# Substitutions in a minibinder against an HK97 gp10 family protein

The target was an HK97 gp10 family phage protein from an unclassified Exiguobacterium, possibly a single domain of it. Its site combined a largely nonpolar helical surface with an exposed strand edge.

Target sequence: MNGFDDFAKDMDQVLRHFKTDLEEYKDAMGYTFLGEVRTEILRQQLVDTRLLVNSFQKGAADNVWTRSRANRTALEVGTSVEYAQYVNDGHWTRNNASFVDPTHYFDIAYLITENILDADLQKKFEQSIRKGFS

The 92-residue starting binder: ENKMDKYIKKVMKKNKDPEGNKKLLKALKNIQDTVKKINKHLMKGFRDRDSDDSPLRLFFRLDSDDEEIKLLKQLEKAVKNLLKVVKEMLSN

Computed backbone of the complex, before any changes:
């Protein structure tokens, strides 16, 4: 039946579009996170060097933005600045003379990002429906 | 109201069997529920800060893990079931 065959074809298109929309959603989270990390670094005045804050800009030499699995929607977002983890987690000084308290700048930015993004994937699925049935 | 909704309403309006309409609504709800499960899974997020694996990198990962793949396959199955139900209703 022509009507059902068209409906079935459109539903297959909806699934195809949804996978693309899911990738766009992950990209949006990545971009938002990078912005929030930079904001948090500046808010906490963690700017003794511009290297760390600048590394959270997509395209910077020390920026991590990896889409490493072609058939998956994986995304890695962060920095390759060697001391970035120690600033977040805290660390002992070289001589163990004192402990530098954690800033949690990375973790705070991640939590803020989750709160900013409306993760209503139903809305994205509805958009996929409109695309598939266009 | 999108074209999918219009088609579903047309199928339900022509259908004389209340059990068919009930199955159709259940199939639609299952699709919606599966999308909600995917959303909940993605919102959990996963931070990969394992310094042993990559001590010079601090990053978080939005990964396609086994659960995401499973849920996407469930969505595909839910859509196939919707199509099966609609086809059966049209055969009446």
């Amino acid at each position: 039946m022509n009507g059902f065959d068209d409906f079935a074809k459109d539903m297959d298109q909806v699934l195809r579009h949804f996978k693309t929309d899911l990738e766009e959603y992950k990209d949006a989270m990545g971009y938002t996170f990078l912005g929030e990390v930079r904001t948090e670094i500046l808010r906490q005045q963690l700017v003794d060097t511009r290297l760390l804050v600048n590394s959270f800009q997509k395209g910077a030499a020390d920026n991590v933005w990896t889409r490493s699995r072609a058939n998956r929607t994986a995304l890695e977002v962060g920095t390759s600045v060697e001391y970035a983890q120690y600033v977040n987690d805290g660390h002992w000084t070289r001589n163990n003379a004192s402990f530098v308290d954690p800033t949690h700048y990375f973790d705070i930015a991640y939590l803020i990002t989750e709160n900013i993004l409306d993760a209503d994937l139903q809305k994205k699925f509805e958009q996929s429906i409109r695309k598939g049935f266009s | 109201e999108n074209k999918m909704d219009k088609y579903i309403k047309k199928v339900m309006k022509k259908n004389k069997d209340p059990e068919g309409n009930k199955k159709l609504l259940k199939a639609l709800k299952n699709i919606q529920d599966t999308v909600k499960k995917i959303n909940k899974h993605l919102m959990k997020g996963f931070r990969d800060r394992d310094s042993d694996d990559s001590p010079l990198r601090l990053f978080f990962r939005l990964d396609s893990d086994d659960e995401e793949i499973k849920l996407l396959k469930q969505l595909e199955k839910a859509v196939k079931n919707l199509l099966k139900v609609v086809k059966e209703m049209l055969s009446n």

The binder laid three helices against the target and paired a short strand with that edge. All structures and effects on binding here came from computation, not experiment. Each step was compared with the reference, the best design up to that point.

## The strand, helix 2 and the chain's start

The first step changed binder Leu62 to Glu and left predicted binding about the same. Leu62 had touched target Lys26 and Met29 and shared a backbone hydrogen bond with target Leu75, whereas Glu62 held no lasting contact. Binder Leu56 took over Leu58's backbone bond to target Thr79, so a rearrangement may have compensated. The starting design remained the reference.

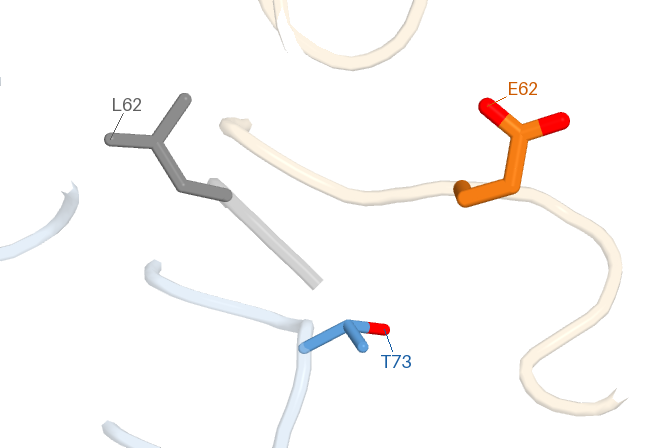
Leu62 to Glu near target Thr73, with the old binder overlaid on the new pose; close-ups show the old side chain gray, the new one orange and target residues blue. The close-ups each come from a single predicted structure, whose polar contacts are dashed; the description keeps to bonds found in a majority of the models.

Met43 to Ile, in binder helix 2, gave a better predicted binder. Met43 had reached target Glu114 and Ala119, and Ile kept only Glu114, but binder Leu42 gained target Lys26 and binder Phe46 gained target Tyr110. The shorter, branched side chain perhaps let its neighbors settle closer. This design became the reference.

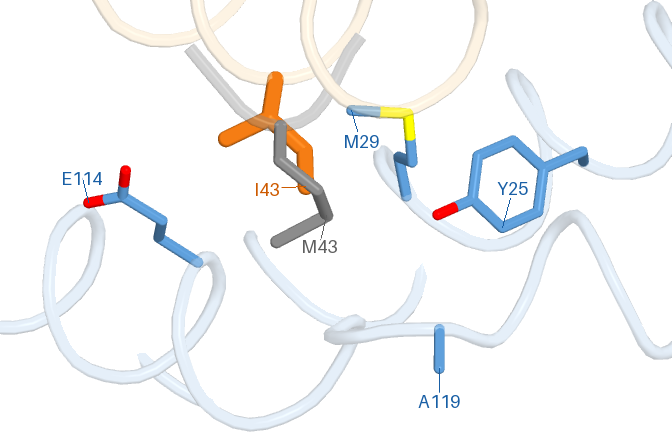
Met43 to Ile, with target Tyr25, Met29, Glu114 and Ala119.

Arg47 to Tyr, in the binder loop after helix 2, was expected to hurt and was dropped. Arg47 had formed a salt bridge with target Glu114 and a backbone hydrogen bond to target Tyr110. Tyr still leaned on Tyr110 and hydrogen-bonded to target Asp107, but a neutral ring probably suited this acidic patch less well.

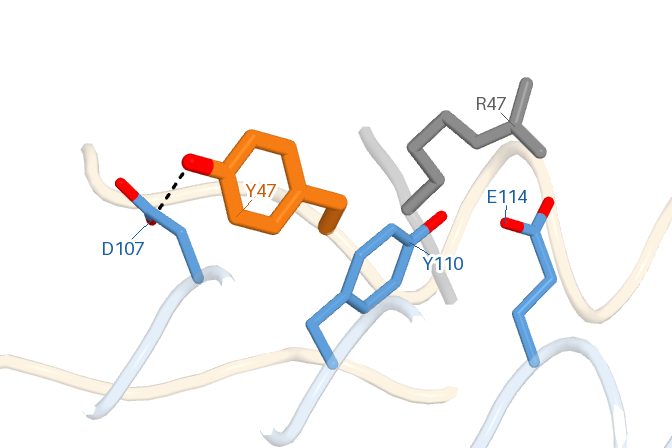
Arg47 to Tyr, with target Asp107, Tyr110 and Glu114.

Changing Lys3 to Pro in binder helix 1 made little predicted difference, and the reference stood. Pro kept the contact with target Phe133 but lost the hydrogen bond to its backbone, while binder Asn2 gained one to target Glu126. Proline is often tolerated in a helix's first turn.

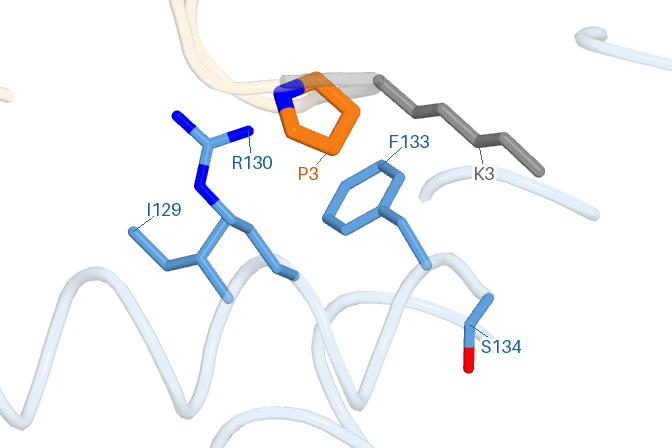
Lys3 to Pro, with target Ile129, Arg130, Phe133 and Ser134.

Leu58 to Glu, just before the binder strand, produced a poorer predicted binder and was discarded. Leu58 had nestled against target Ala84, Gln85 and Phe106. Glu58 instead sat among target Phe33, Phe106 and Tyr110 and took over binder Phe60's backbone bond to target Val77, as though the strand had slipped by two residues. A carboxylate among aromatic rings, close to the like charge of target Asp107, was probably costly.

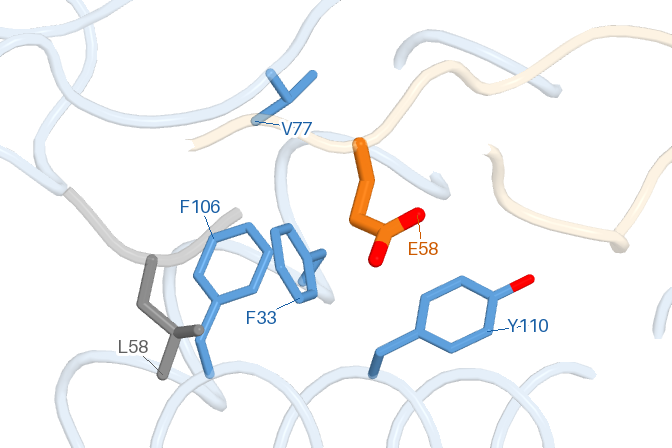
Leu58 to Glu, with target Phe33, Val77, Phe106 and Tyr110 and the old binder overlaid on the new pose.

## Helix 3 and the aromatic pocket

Binder Leu75 to Tyr, in helix 3, was expected to hurt greatly, so Leu stayed. Both side chains lay against target Leu15 and Phe18. The contacts did not explain the drop, though a larger ring with a hydroxyl may have fitted this greasy surface badly.

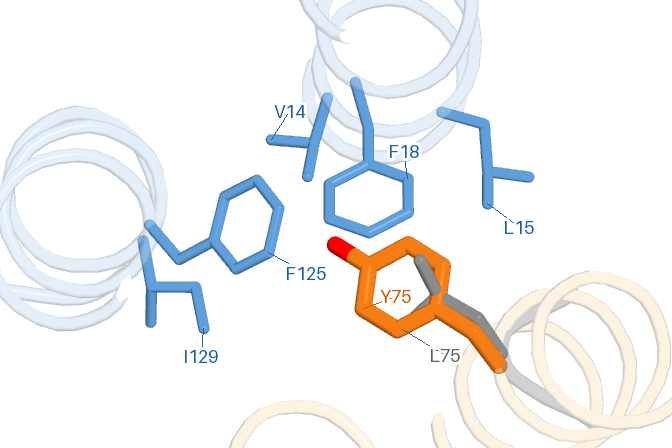
Binder Leu75 to Tyr, with target Val14, Leu15, Phe18, Phe125 and Ile129.

Phe60 to Leu, in the binder strand, was expected to help. Leu kept Phe60's contacts with target Phe33, Phe106 and Tyr110 and the backbone bond to target Val77. Nearby, binder Phe46 moved from target Tyr110 to target Leu75, and binder Glu76 regained a salt bridge with target Lys19. The smaller side chain may have fitted the pocket more easily. The reference now carried Ile43 and Leu60.

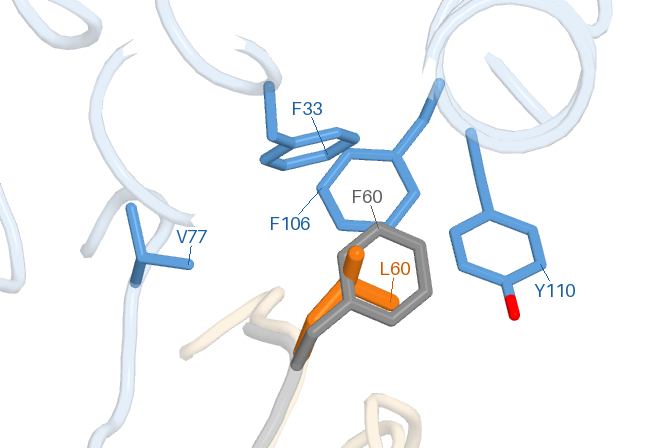
Phe60 to Leu, with target Phe33, Val77, Phe106 and Tyr110.

At the same binder position, Leu60 to Tyr made a far poorer predicted binder and was not kept. Tyr retained target Phe33, Tyr110 and Val77 but lost Phe106, and binder Asn39 lost its hydrogen bonds to the backbone of target Leu117 and Asp118. The order of Leu, then Phe, then Tyr suggested a pocket with limited room and little use for a hydroxyl.

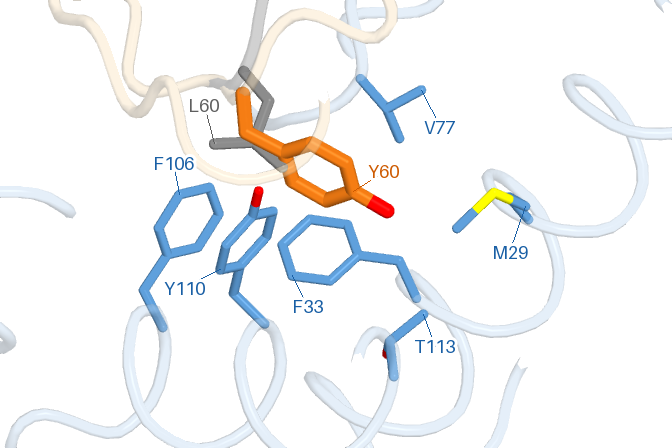
Leu60 to Tyr, with target Met29, Phe33, Val77, Phe106, Tyr110 and Thr113.

## Contacts along the helices

Substituting binder Tyr7 to Leu in helix 1 was expected to hurt badly, and the reference held. Tyr7 had covered target Gly3 and Phe7, while Leu reached only Phe7. Glycine leaves a helix surface bare, and a broad ring plausibly covered it better.

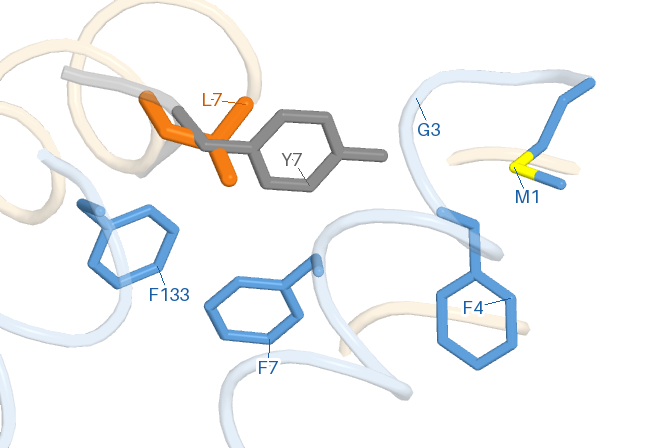
Tyr7 to Leu, with target Met1, Gly3, Phe4, Phe7 and Phe133.

With binder Ile43 to Gly, the design became a poorer predicted binder and was set aside. Ile43 had rested on target Glu114 and Leu117, with a backbone hydrogen bond to target Tyr110. Gly kept none of these, and binder Asn39 switched hydrogen-bond partners. Glycine offers no side chain to pack and tends to loosen helices, and either could have contributed.

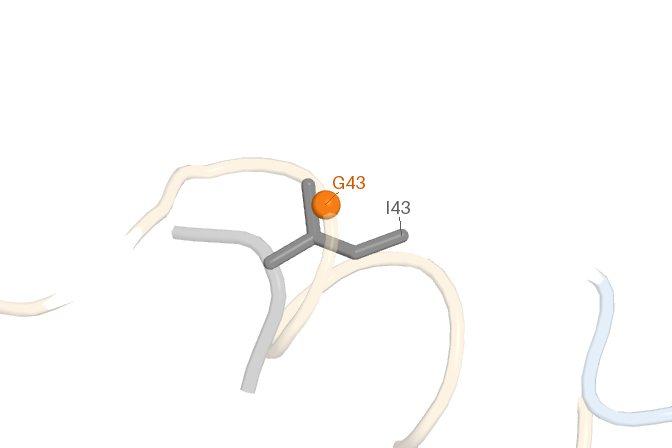
Ile43 to Gly, with the old binder overlaid on the new pose and no target residue near enough to draw.

Asn2 to Ala, just ahead of binder helix 1, was expected to do substantial harm and was rejected. Asn2 had only grazed target Ile129, and Ala made no persistent contact, which hardly accounted for so large an effect. Asparagine often caps the start of a helix, so its role may have been structural.

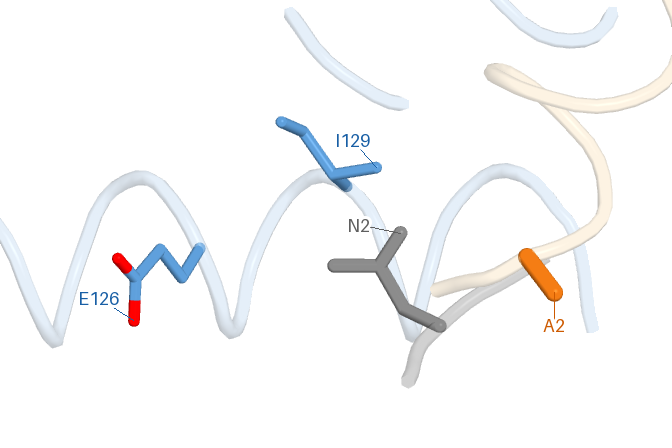
Asn2 to Ala, with target Glu126 and Ile129.

Binder Glu76 to Thr, in helix 3, yielded a much poorer predicted binder and was not carried forward. Contact with target Leu15 survived, but the salt bridge to target Lys19 became a hydrogen bond. The lost charge and threonine's weaker liking for helices were both plausible causes.

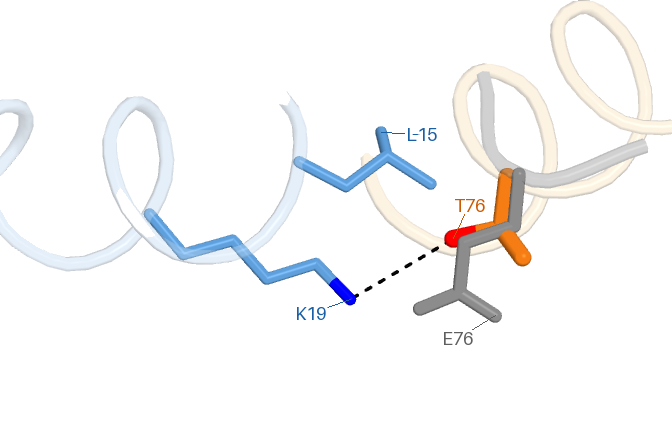
Binder Glu76 to Thr, with target Leu15 and Lys19.

Earlier in that helix, Glu68 to Asn was expected to hurt severely, leaving the reference unchanged. Glu68 had paired with target Lys26 despite lying near target Glu23, whereas Asn merely brushed Lys26. The salt bridge was apparently worth more than relief from the like charge, although binder Asn39 also lost hydrogen bonds.

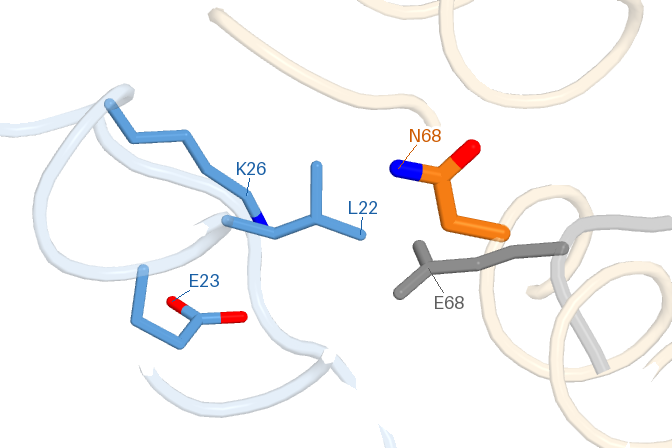
Glu68 to Asn, with target Leu22, Glu23 and Lys26.

Binder Lys3 to Trp resulted in a far poorer predicted binder and was passed over. Lys3 had touched only target Phe133, and Trp added target Glu126 and Ile129, while binder Gln32 lost its hydrogen bond to target Gln122. Since Pro had been tolerated here, bulk seemed a likelier problem than the missing charge.

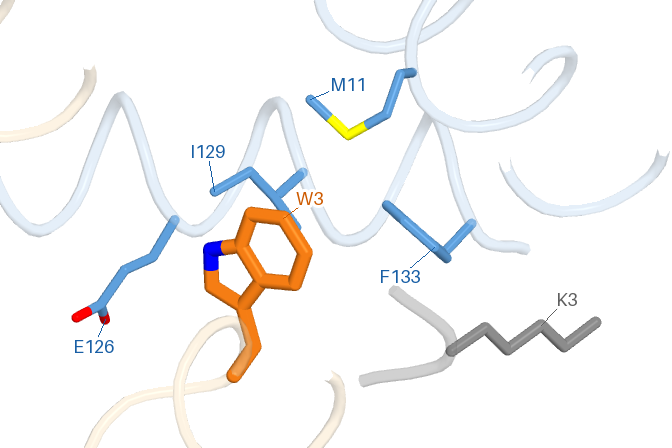
Lys3 to Trp, with target Met11, Glu126, Ile129 and Phe133 and the old binder overlaid on the new pose.

## Around target Lys26 and the strand edge

Leu62 to Phe, in the binder strand, was expected to hurt heavily and was dropped. Leu62 had shared backbone bonds with target Ala74 and Leu75. Phe kept only the latter bond and lay against target Lys26, Met29 and Leu75, while binder Phe46 lost Met29. The ring may have crowded its neighbor, something the earlier Glu62 would have avoided by leaving the surface.

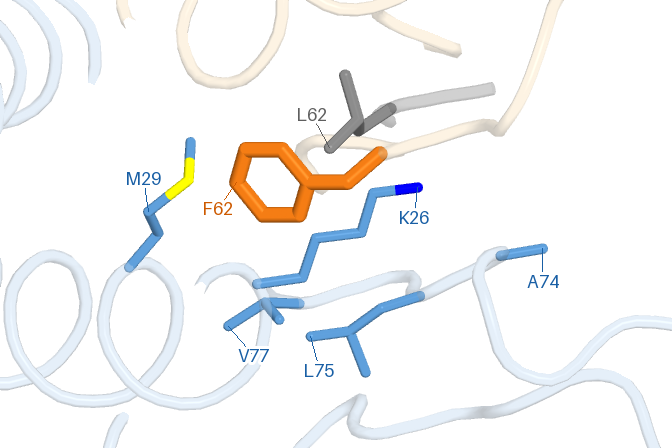
Leu62 to Phe, with target Lys26, Met29, Ala74, Leu75 and Val77.

Shortening binder Leu42 to Val in helix 2 gave a much poorer predicted binder, so Leu was retained. Leu42 had spanned target Tyr25, Lys26 and Met29, but Val scarcely reached Lys26, and binder Val35 lost target Leu121 and Gln122. Valine was probably too short to seat the helix.

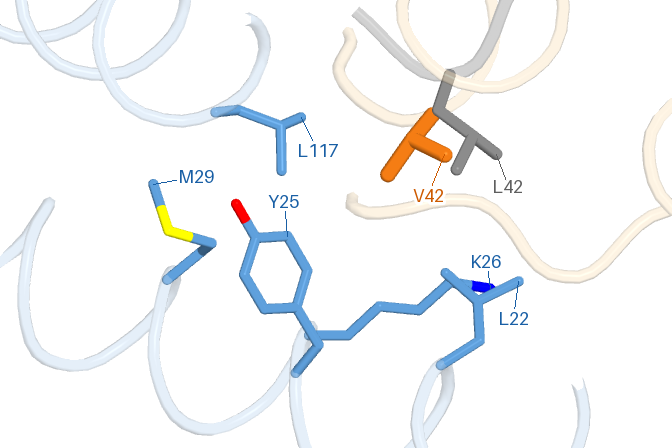
Leu42 to Val, with target Leu22, Tyr25, Lys26, Met29 and Leu117.

Asp65 to Phe, in the binder loop after the strand, was expected to hurt sharply and was discarded. Asp65 had had no steady partner, while Phe met target Ser68, Asn71 and Ala74. Binder Asn39, however, lost its bonds to target Tyr25, Leu117 and Asp118. The new contacts may have come at the price of a disturbed pose.

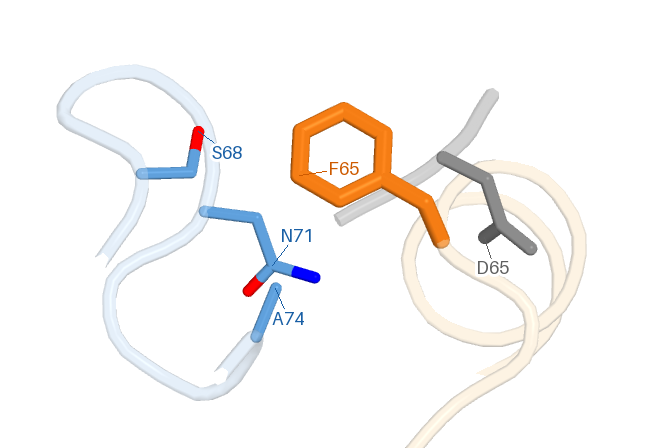
Asp65 to Phe, with target Ser68, Asn71 and Ala74 and the old binder overlaid on the new pose.

## The interface as a whole

The best design carried Met43 to Ile and Phe60 to Leu. It was a far better predicted binder than the start, with a confidently modelled interface.

Final sequence: ENKMDKYIKKVMKKNKDPEGNKKLLKALKNIQDTVKKINKHLIKGFRDRDSDDSPLRLFLRLDSDDEEIKLLKQLEKAVKNLLKVVKEMLSN

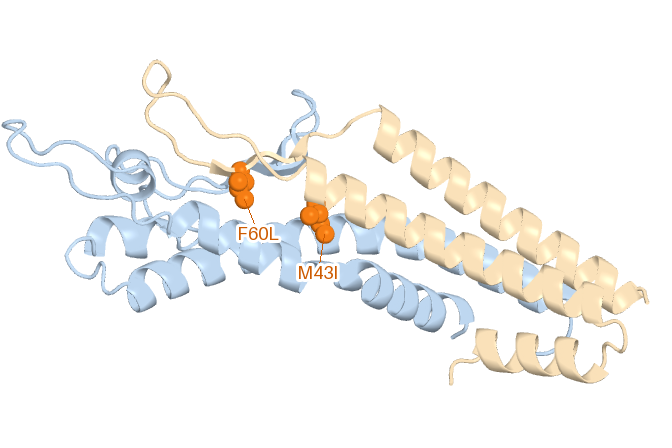
The final complex, with the target pale blue, the binder pale orange and side chains that differ from the start as orange spheres.

The predictions favored medium-sized aliphatic side chains at the core: binder Leu60 among target Phe33, Phe106 and Tyr110, binder Leu58 by target Ala84, binder Leu42 across target Tyr25 and Met29, binder Ile43 on target Leu117, and binder Leu75 on target Leu15 and Phe18. Binder Met4, Phe46 and Leu83 added broad nonpolar contact, and binder Asn39 and the strand backbone supplied hydrogen bonds, though Met4, Asn39, Phe46 and Leu83 were never varied.

Toward the edges, the predictions favored binder Tyr7 over target Gly3, acidic binder residues at 68 and 76 facing target Lys26 and Lys19, and keeping binder Asn2 and Arg47. They disfavored a negative charge at binder position 58, shorter side chains at 42 or 43, and new aromatic rings at 3, 47, 60, 62, 65 or 75, even where a ring touched more of the target.